# An antibody Fv against a Micrococcaceae DUF2599 protein

A tryptophan near the start of a helix marked the site on the target, a DUF2599 domain-containing protein from Micrococcaceae.

Target sequence: MNSIYPITADPWLGVDLYTNVYISTGGDADGQGWKINATPTTWGKANRAPHIWFAHRDELKTKAGRWNESVQEQLYCHIAGYPRSLPEYNLESWRPVVNWSISLAKYRCNPYSGAIS

Starting Fv: VH: DVQLQESGPSLVKPSQTLSLTCSVTGDSITFDVWSWIRKFPGNRLEYMGYVIYDGSTYYNPSLKSRISITRDTSKNQYYLDLNSVTTEDTATYYCANLLLIYWGQGTLVTVSA VL: DIVLTQSPATLSVTPGNSVSLSCRASQSIRNYLHWYQQKSHESPRLLIKFASERFSGIPSRFSGSGSGTDFTLSINSVETEDFGMYFCQQNAIANFTFGGGTKLEIK

Predicted complex (target, then binder):
Amino acid sequence: MNSIYPITADPWLGVDLYTNVYISTGGDADGQGWKINATPTTWGKANRAPHIWFAHRDELKTKAGRWNESVQEQLYCHIAGYPRSLPEYNLESWRPVVNWSISLAKYRCNPYSGAIS
Amino acid sequence: DVQLQESGPSLVKPSQTLSLTCSVTGDSITFDVWSWIRKFPGNRLEYMGYVIYDGSTYYNPSLKSRISITRDTSKNQYYLDLNSVTTEDTATYYCANLLLIYWGQGTLVTVSA
Amino acid sequence: DIVLTQSPATLSVTPGNSVSLSCRASQSIRNYLHWYQQKSHESPRLLIKFASERFSGIPSRFSGSGSGTDFTLSINSVETEDFGMYFCQQNAIANFTFGGGTKLEIK
């Protein structure tokens, strides 16, 4: 009996929210971490509605080919928080999972080991 | 020790701007992110938006271009302006921090001719 | 938007009995669900954060459970001061939303 595979969002239906997405490695103590470096478009900087947040997630997850809950909350923190002058978001796999609103309020989107969620 | 207090008019006429002040004591407003929330008759709560440390803002899309949240760090106050109000904007308005831990007591604003 | 649906709308209880309040999210929000109490003429008070973590100073008769889309606030042995409105709230994404509330009232 065939199981039905999950259907992913169709990425080509969305407007590009990021123009330059690339991966860096080796930023954590064990050299196992990875970092998503992503440059938002003007559209990506302007759009903060809830369904656009999921489009941000889906576009970056697809373009980066790597994902975890920590980088998801870091992404949401960057979308939620200003300043819009930042040329690039740096989402680091080794940071603890901290809800974006706590991260924004207490850690300016850069929670560290031992951060209180 | 953080305390928030809303102030402003309790009655606003339709088409005017509703303007409220939140006075914060017990901490500097530069150490948190600050929000406005309102409760309509019938107990529906609506998150309106926030202002962060550098004055940047987030607004609920339903309020779009009608809302402005600003701050004055020298007075330790932040503000709500809601333009072009209608009777549907009658609500109790609360200031709170982003995490919704510290709340003001709320101020009822009635929009009526 | 993430819609939070609370049930029941009103819950009548005799003090000393236990109750459970339901909140359902329109999509998964992991454990990013928080419970508030609001008594007449007061501002909301945080009871439970992150689905199950009791906030500082909240009596142990309050507890929360659930994850994903289905969440429950339980009040063991309701006391007279517990009557009022209860709201769930999500912070999974920036447009925070609240449930419609459950009114807890004396039977």
């Amino acid at each position: 009996m065939n199981s039905i595979y999950p259907i992913t969002a169709d990425p080509w239906l969305g407007v590009d929210l990021y123009t330059n997405v690339y991966i860096s490695t080796g930023g954590d103590a064990d050299g196992q971490g990875w970092k998503i470096n992503a440059t938002p478009t003007t559209w990506g900087k302007a759009n903060r509605a809830p369904h656009i947040w999921f489009a941000h997630r889906d576009e970056l997850k697809t373009k980066a080919g790597r994902w975890n809950e920590s980088v998801q909350e870091q992404l949401y923190c960057h979308i939620a928080g200003y300043p819009r002058s930042l040329p690039e978001y740096n989402l680091e796999s080794w940071r603890p999972v901290v809800n974006w609103s706590i991260s924004l309020a207490k850690y300016r989107c850069n929670p560290y080991s031992g951060a209180i969620s | 020790d953080v305390q928030l207090q809303e102030s402003g008019p309790s009655l606003v006429k339709p088409s005017q701007t509703l303007s409220l002040t939140c006075s914060v004591t017990g901490d500097s407003i530069t150490f948190d992110v600050w929000s406005w929330i309102r409760k309509f008759p019938g107990n529906r709560l609506e998150y309106m938006g926030y202002v962060i440390y550098d004055g940047s803002t987030y607004y609920n899309p339903s309020l779009k271009s009608r809302i402005s949240i600003t701050r004055d760090t020298s007075k330790n106050q932040y503000y709500l302006d809601l333009n072009s109000v209608t009777t549907e904007d009658t609500a109790t308005y609360y200031c709170a921090n982003l995490l919704l831990i510290y709340w003001g007591q709320g101020t009822l604003v009635t929009v009526s001719a | 938007d993430i819609v939070l649906t609370q049930s029941p709308a009103t819950l009548s209880v005799t003090p000393g009995n236990s109750v459970s309040l339901s909140c359902r999210a329109s999509q998964s929000i992991r454990n990013y669900l928080h419970w508030y109490q609001q008594k007449s003429h007061e501002s909301p008070r945080l009871l439970i954060k992150f689905a199950s973590e009791r906030f500082s100073g909240i009596p142990s008769r309050f507890s929360g459970s659930g994850s994903g889309t289905d969440f429950t606030l339980s009040i063991n042995s309701v006391e007279t001061e517990d009557f009022g409105m209860y709201f769930c709230q999500q912070n999974a994404i920036a447009n925070f939303t609240f449930g419609g509330g459950t009114k807890l009232e004396i039977k």

That tryptophan, target W100, lay against CDR-L3, while the heavy-chain loops reached further along its helix. Binder residues are labelled heavy-chain or light-chain and numbered sequentially along each chain. All structures and outcomes were computed from models of the interface, and none was measured.

## Heavy-chain Y58→F, light-chain N91→S and I93→L

This mutant's predicted affinity increased, and it became the working design. Heavy-chain Y58 had only grazed target R48, whereas phenylalanine settled against target P50, a suitably nonpolar partner. Light-chain S91 kept the backbone hydrogen bonds to target N99 and W100 but lacked asparagine's side-chain bonds. Light-chain L93 still lay against target W53 and F54. No single replacement could be credited.

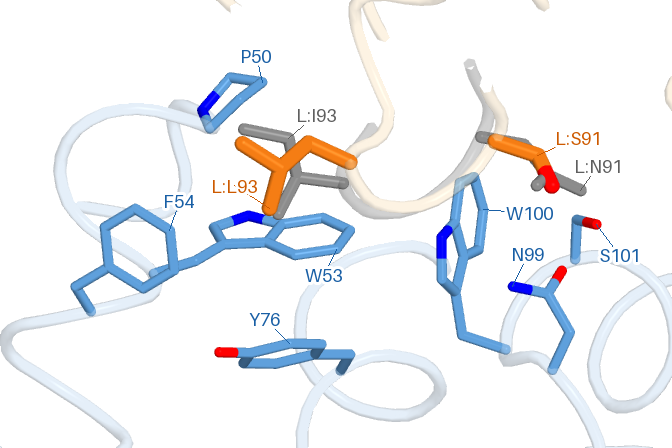
Light-chain I93→L and N91→S near target W53, F54, N99 and W100, with old side chains gray, new ones orange and target residues blue. These views use one predicted model apiece and draw its polar contacts as dashes; the description keeps to bonds found in a majority of the models.

## Heavy-chain F31→M, light-chain Y32→L and S91→A

Incorporating these replacements was predicted to reduce affinity, so they were dropped. Light-chain L32 lost tyrosine's contact with target E73, and light-chain A91 lost the backbone bond to target N99. These losses probably outweighed a new salt bridge between light-chain R30 and target E73. Heavy-chain position 31 remained peripheral.

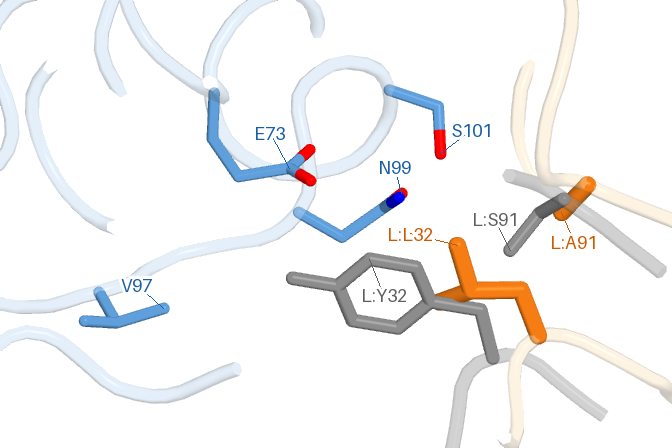
Light-chain S91→A and Y32→L near target E73, N99 and S101.

## Heavy-chain S56→D and L99→M, light-chain Y32→F

This combination seemed to hurt modelled binding and was set aside. Heavy-chain D56 gained salt bridges to target R48 and R84, and light-chain F32 preserved tyrosine's packing. However, heavy-chain M99 left target S101 and A105 for K106, keeping I102. Branched leucine may have fitted that helix face better.

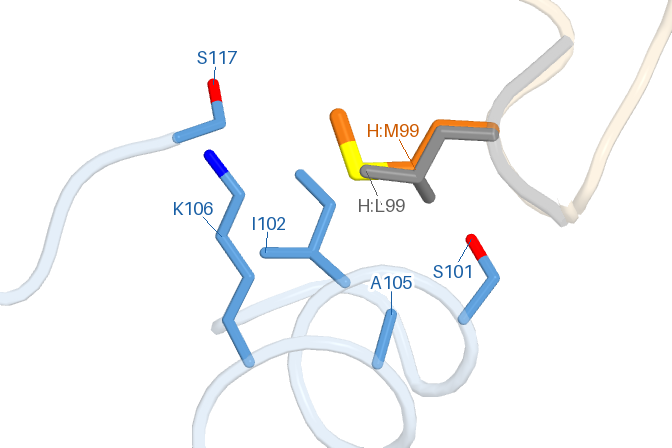
Heavy-chain L99→M near target S101, I102, A105 and K106.

## Heavy-chain L98→G, light-chain K49→R and L93→S

Predicted affinity decreased sharply, and the mutant was discarded. It could not be placed reliably, leaving its contacts unknown. Heavy-chain L98 had rested on target S101, and light-chain L93 on target W53 and F54, so stripping both leucines plausibly removed needed packing.

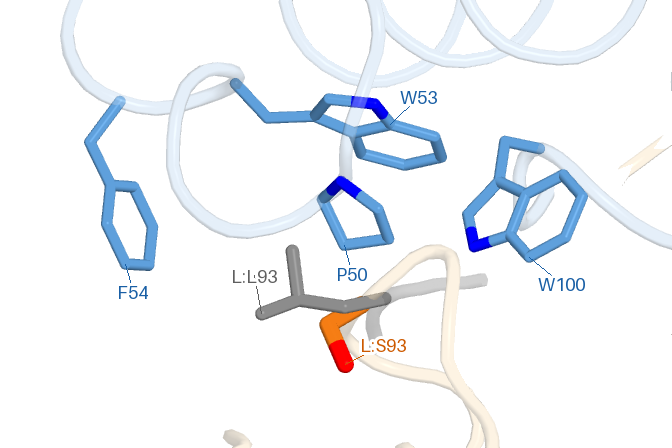
Light-chain L93→S, overlaid on the working design's pose, near target P50, W53 and F54.

## Heavy-chain Y50→E

Introducing glutamate was predicted to reduce affinity greatly, so tyrosine stayed. Tyrosine had hydrogen-bonded to the backbone of target A80, and the mutant gave no dependable binding geometry. The shorter glutamate probably could not replace that bond and brought charge into largely nonpolar surroundings.

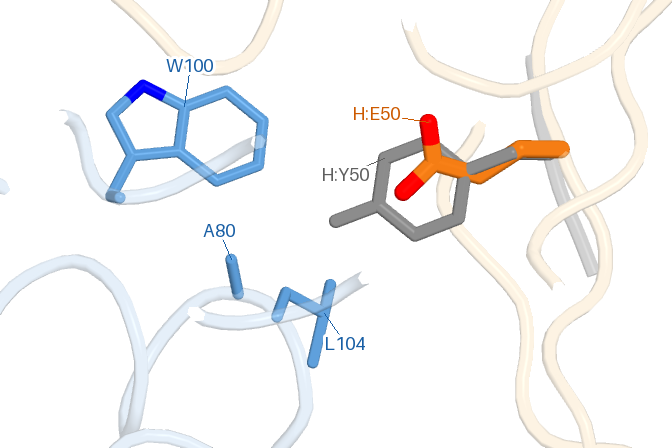
Heavy-chain Y50→E, overlaid on the working design's pose, near target A80, W100 and L104.

## Light-chain A94→V

Valine appeared to hurt predicted binding and was not kept. It retained alanine's contacts with target W53 and W100 and added P50, while the heavy chain also gained packing. The contacts did not explain the decline.

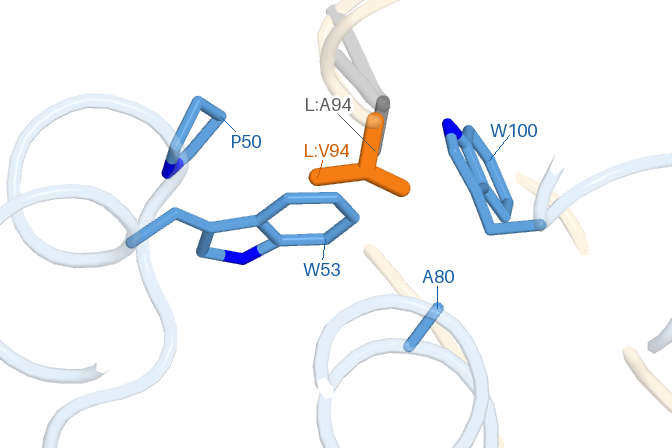
Light-chain A94→V near target P50, W53 and W100.

## Heavy-chain V33→D

This mutant's computed affinity fell steeply, and the working design stood. Valine had leaned against target L104, while aspartate yielded no trustworthy placement. Burying a carboxylate beside leucine would likely cost hydration without supplying a polar partner.

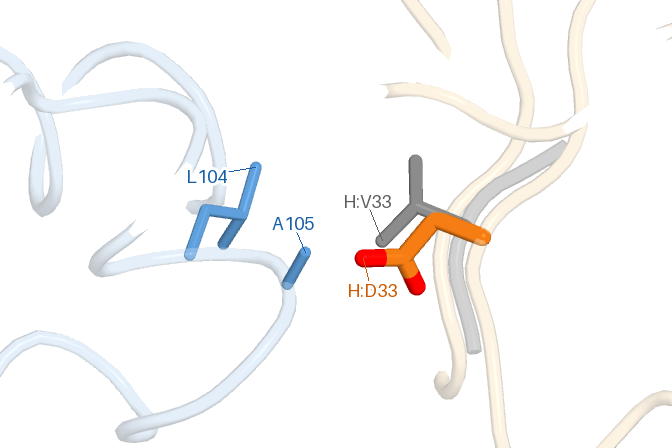
Heavy-chain V33→D, overlaid on the working design's pose, near target L104 and A105.

## Light-chain F50→Q

Incorporating glutamate was predicted to boost affinity, and it entered the working design. Phenylalanine had covered target N99, I102 and S117. Glutamine traded that packing for a hydrogen bond to S117, and light-chain S91 gained one to target N99. This partly polar patch apparently suited an amide better than a ring.

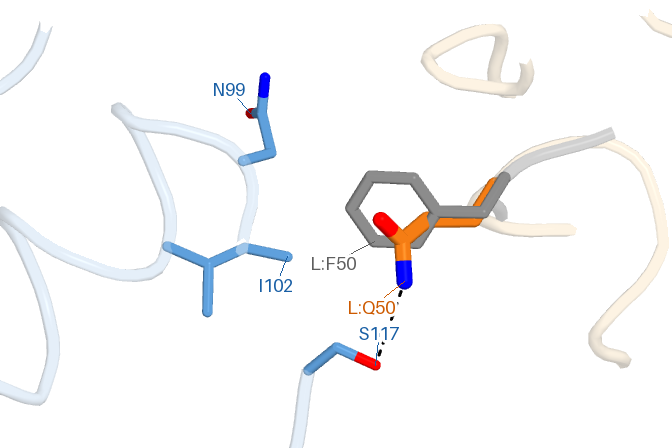
Light-chain F50→Q near target N99, I102 and S117.

## Heavy-chain I52→T and S56→I, light-chain E53→Q

These replacements seemed to help modelled binding, and all were carried forward. Heavy-chain T52 eased away from target G81, but heavy-chain I56 covered G81 and P83, where serine had made no lasting contact. Heavy-chain Y53 gained a bond to the target L104 backbone, and heavy-chain D54 a salt bridge to target R108. Light-chain position 53 still only skimmed target S117. The benefit plausibly arose in CDR-H2, though no replacement was tested alone.

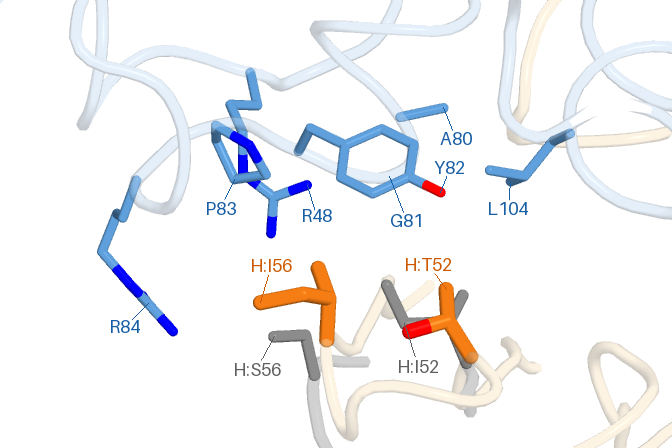
Heavy-chain S56→I and I52→T near target G81, P83 and L104.

## Heavy-chain Y53→F and L99→F, light-chain A94→Q

Expected affinity decreased greatly, and the mutant was rejected. No reliable complex emerged. Heavy-chain Y53 had hydrogen-bonded to target Y82 and the L104 backbone, and phenylalanine lacked its hydroxyl. The other replacements added bulk where the binder met target I102 and W100, so crowding was also possible.

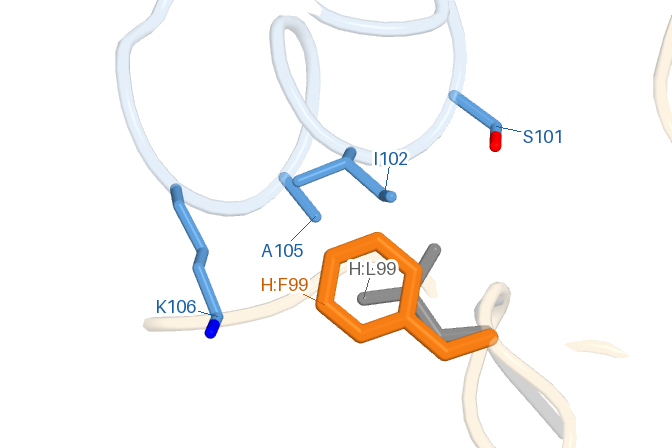
Heavy-chain L99→F near target S101, I102 and A105.

## Heavy-chain D32→W, Y53→F and L98→W

Making these replacements was predicted to reduce affinity severely, and none was retained. The mutant's placement was uncertain. Besides the loss of the heavy-chain Y53 hydroxyl, large tryptophans replaced residues beside target S101, L104 and A105, where they may not have fitted.

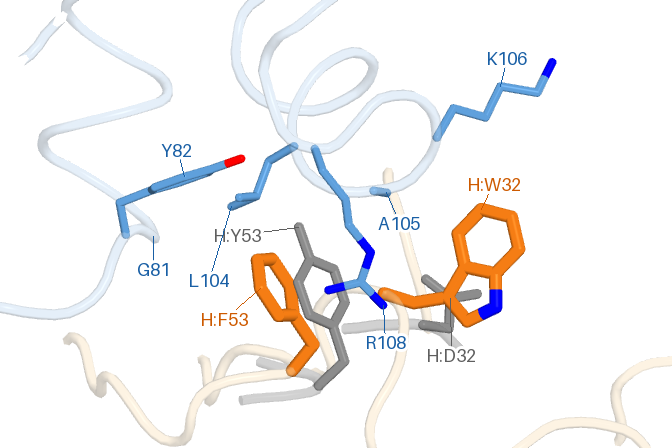
Heavy-chain Y53→F and D32→W near target Y82, L104, A105 and R108.

## Heavy-chain L99→P, light-chain Q50→I and F96→L

This set seemed to weaken computed binding and was dropped. Heavy-chain P99 kept only target I102, light-chain I50 could not reproduce the hydrogen bond to target S117, and light-chain L96 scarcely reached target W100. The salt bridge to target R108 also vanished. Any of these losses could have outweighed the contacts gained elsewhere.

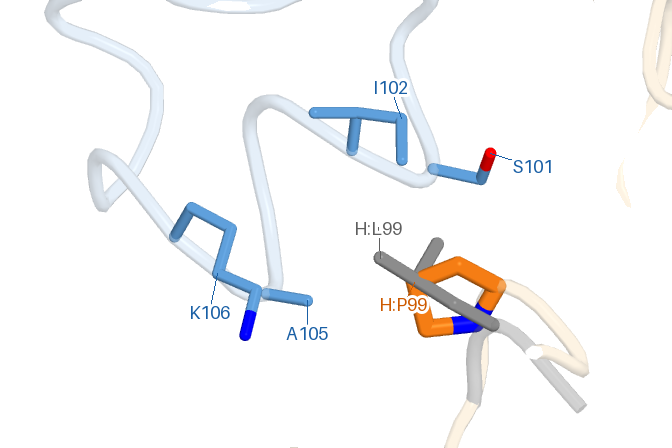
Heavy-chain L99→P near target S101, I102 and A105.

## Light-chain R30→S

Predicted affinity was roughly maintained, and the working design kept arginine. Serine exchanged the salt bridge and packing with target E69 for a hydrogen bond, and light-chain Y32 also bonded to E69. Neutral donors apparently compensated for the charge pair.

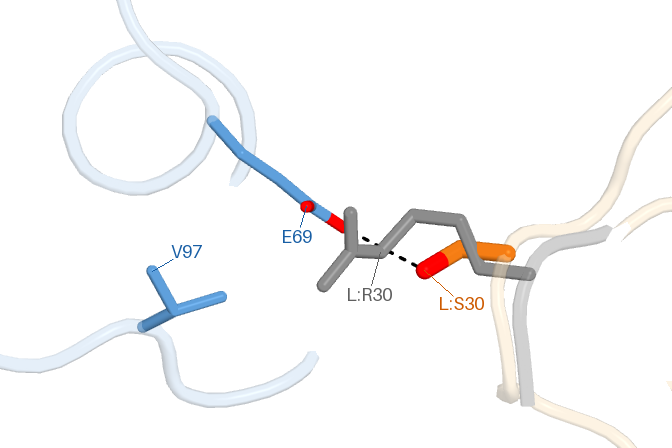
Light-chain R30→S near target E69 and V97.

## Light-chain K49→R

Incorporating arginine was not predicted to alter affinity appreciably, so lysine remained. This framework lysine had only brushed target S117. Arginine bonded to that residue's backbone but approached the positive charge of target K106, and the effects may have cancelled.

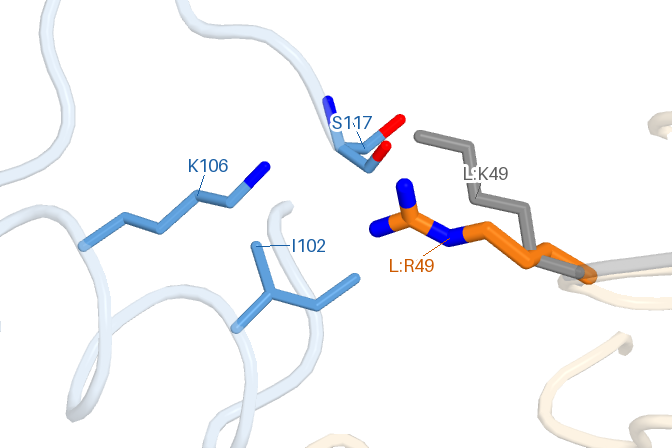
Light-chain K49→R near target K106 and S117.

## Light-chain Y32→S, S91→N and A92→G

These replacements appeared to hurt predicted binding and were not adopted. Light-chain S32 hydrogen-bonded to target N99 but lost the ring's packing there and on E73. Light-chain N91 added a bond to target S101, and light-chain G92 kept the backbone bond to target W100. Lost packing, including light-chain L93 on target P50, and a broken salt bridge to target R108 probably mattered more than the new bonds.

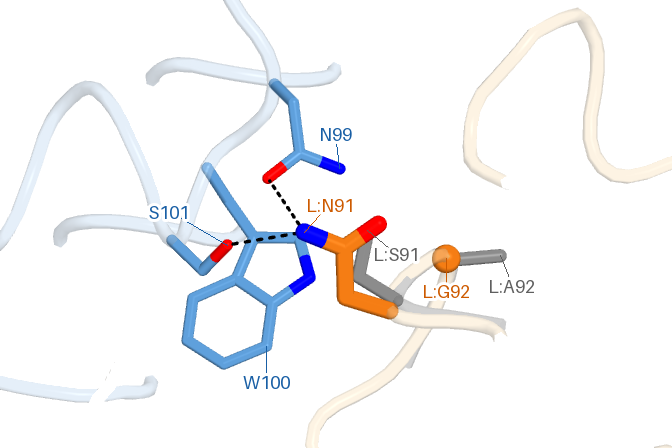
Light-chain S91→N and A92→G near target N99, W100 and S101.

## Light-chain N31→S

This replacement seemed not to matter for modelled binding and was left out. Neither side chain engaged the target steadily, and a new bond from light-chain Y32 to target E69 brought no evident benefit.

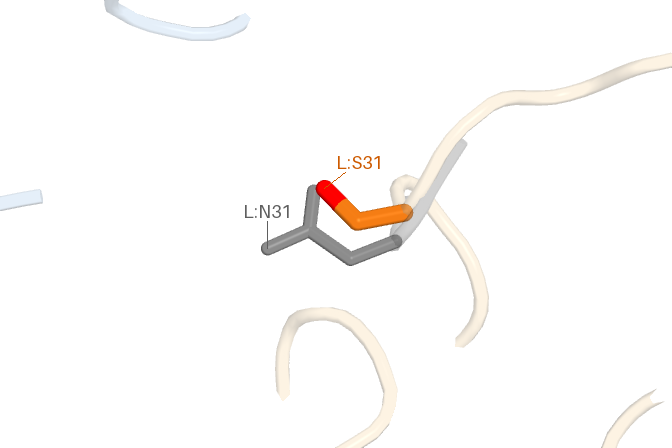
Light-chain N31→S, with no target residue close enough to draw.

## The final design

The best design combined heavy-chain I52→T, S56→I and Y58→F with light-chain F50→Q, E53→Q, N91→S and I93→L. Its predicted binding was far better than that of the starting Fv.

Final Fv: VH: DVQLQESGPSLVKPSQTLSLTCSVTGDSITFDVWSWIRKFPGNRLEYMGYVTYDGITFYNPSLKSRISITRDTSKNQYYLDLNSVTTEDTATYYCANLLLIYWGQGTLVTVSA VL: DIVLTQSPATLSVTPGNSVSLSCRASQSIRNYLHWYQQKSHESPRLLIKQASQRFSGIPSRFSGSGSGTDFTLSINSVETEDFGMYFCQQSALANFTFGGGTKLEIK

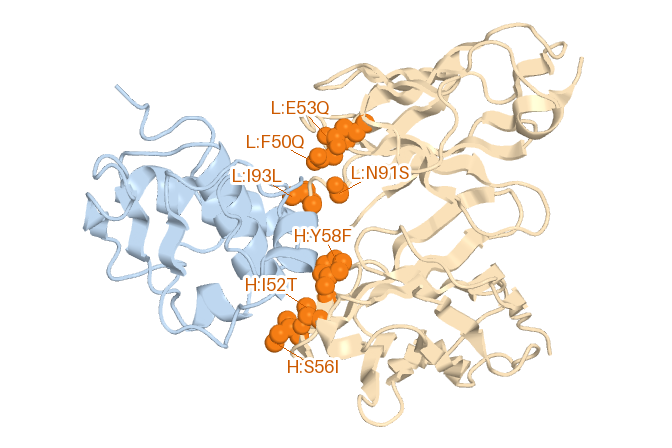
The whole final complex, with the target pale blue, the binder pale orange and side chains differing from the start as orange spheres.

## What the predictions favored

The predictions favored close nonpolar packing along the target helix from W100 to A105, supplied by heavy-chain V33, L98 and L99 and light-chain F96. Light-chain S91 and A92 held the start of that helix through backbone hydrogen bonds, while light-chain L93 and a small A94 met target W53.

Around this core, the best design placed hydrogen-bonding tyrosines at heavy-chain 50 and 53, nonpolar side chains at heavy-chain 56 and 58 against target prolines, and heavy-chain D54 opposite target R108. Glutamine was preferred to phenylalanine at light-chain 50, whereas light-chain 30, 31 and 49 tolerated the replacements tried.

The clearest things to avoid were acidic residues at heavy-chain 33 or 50 and, less severely, valine at light-chain 94. Every mutant replacing heavy-chain Y53, L98 or L99, or light-chain Y32, also lost predicted affinity, although none of those replacements was tested alone.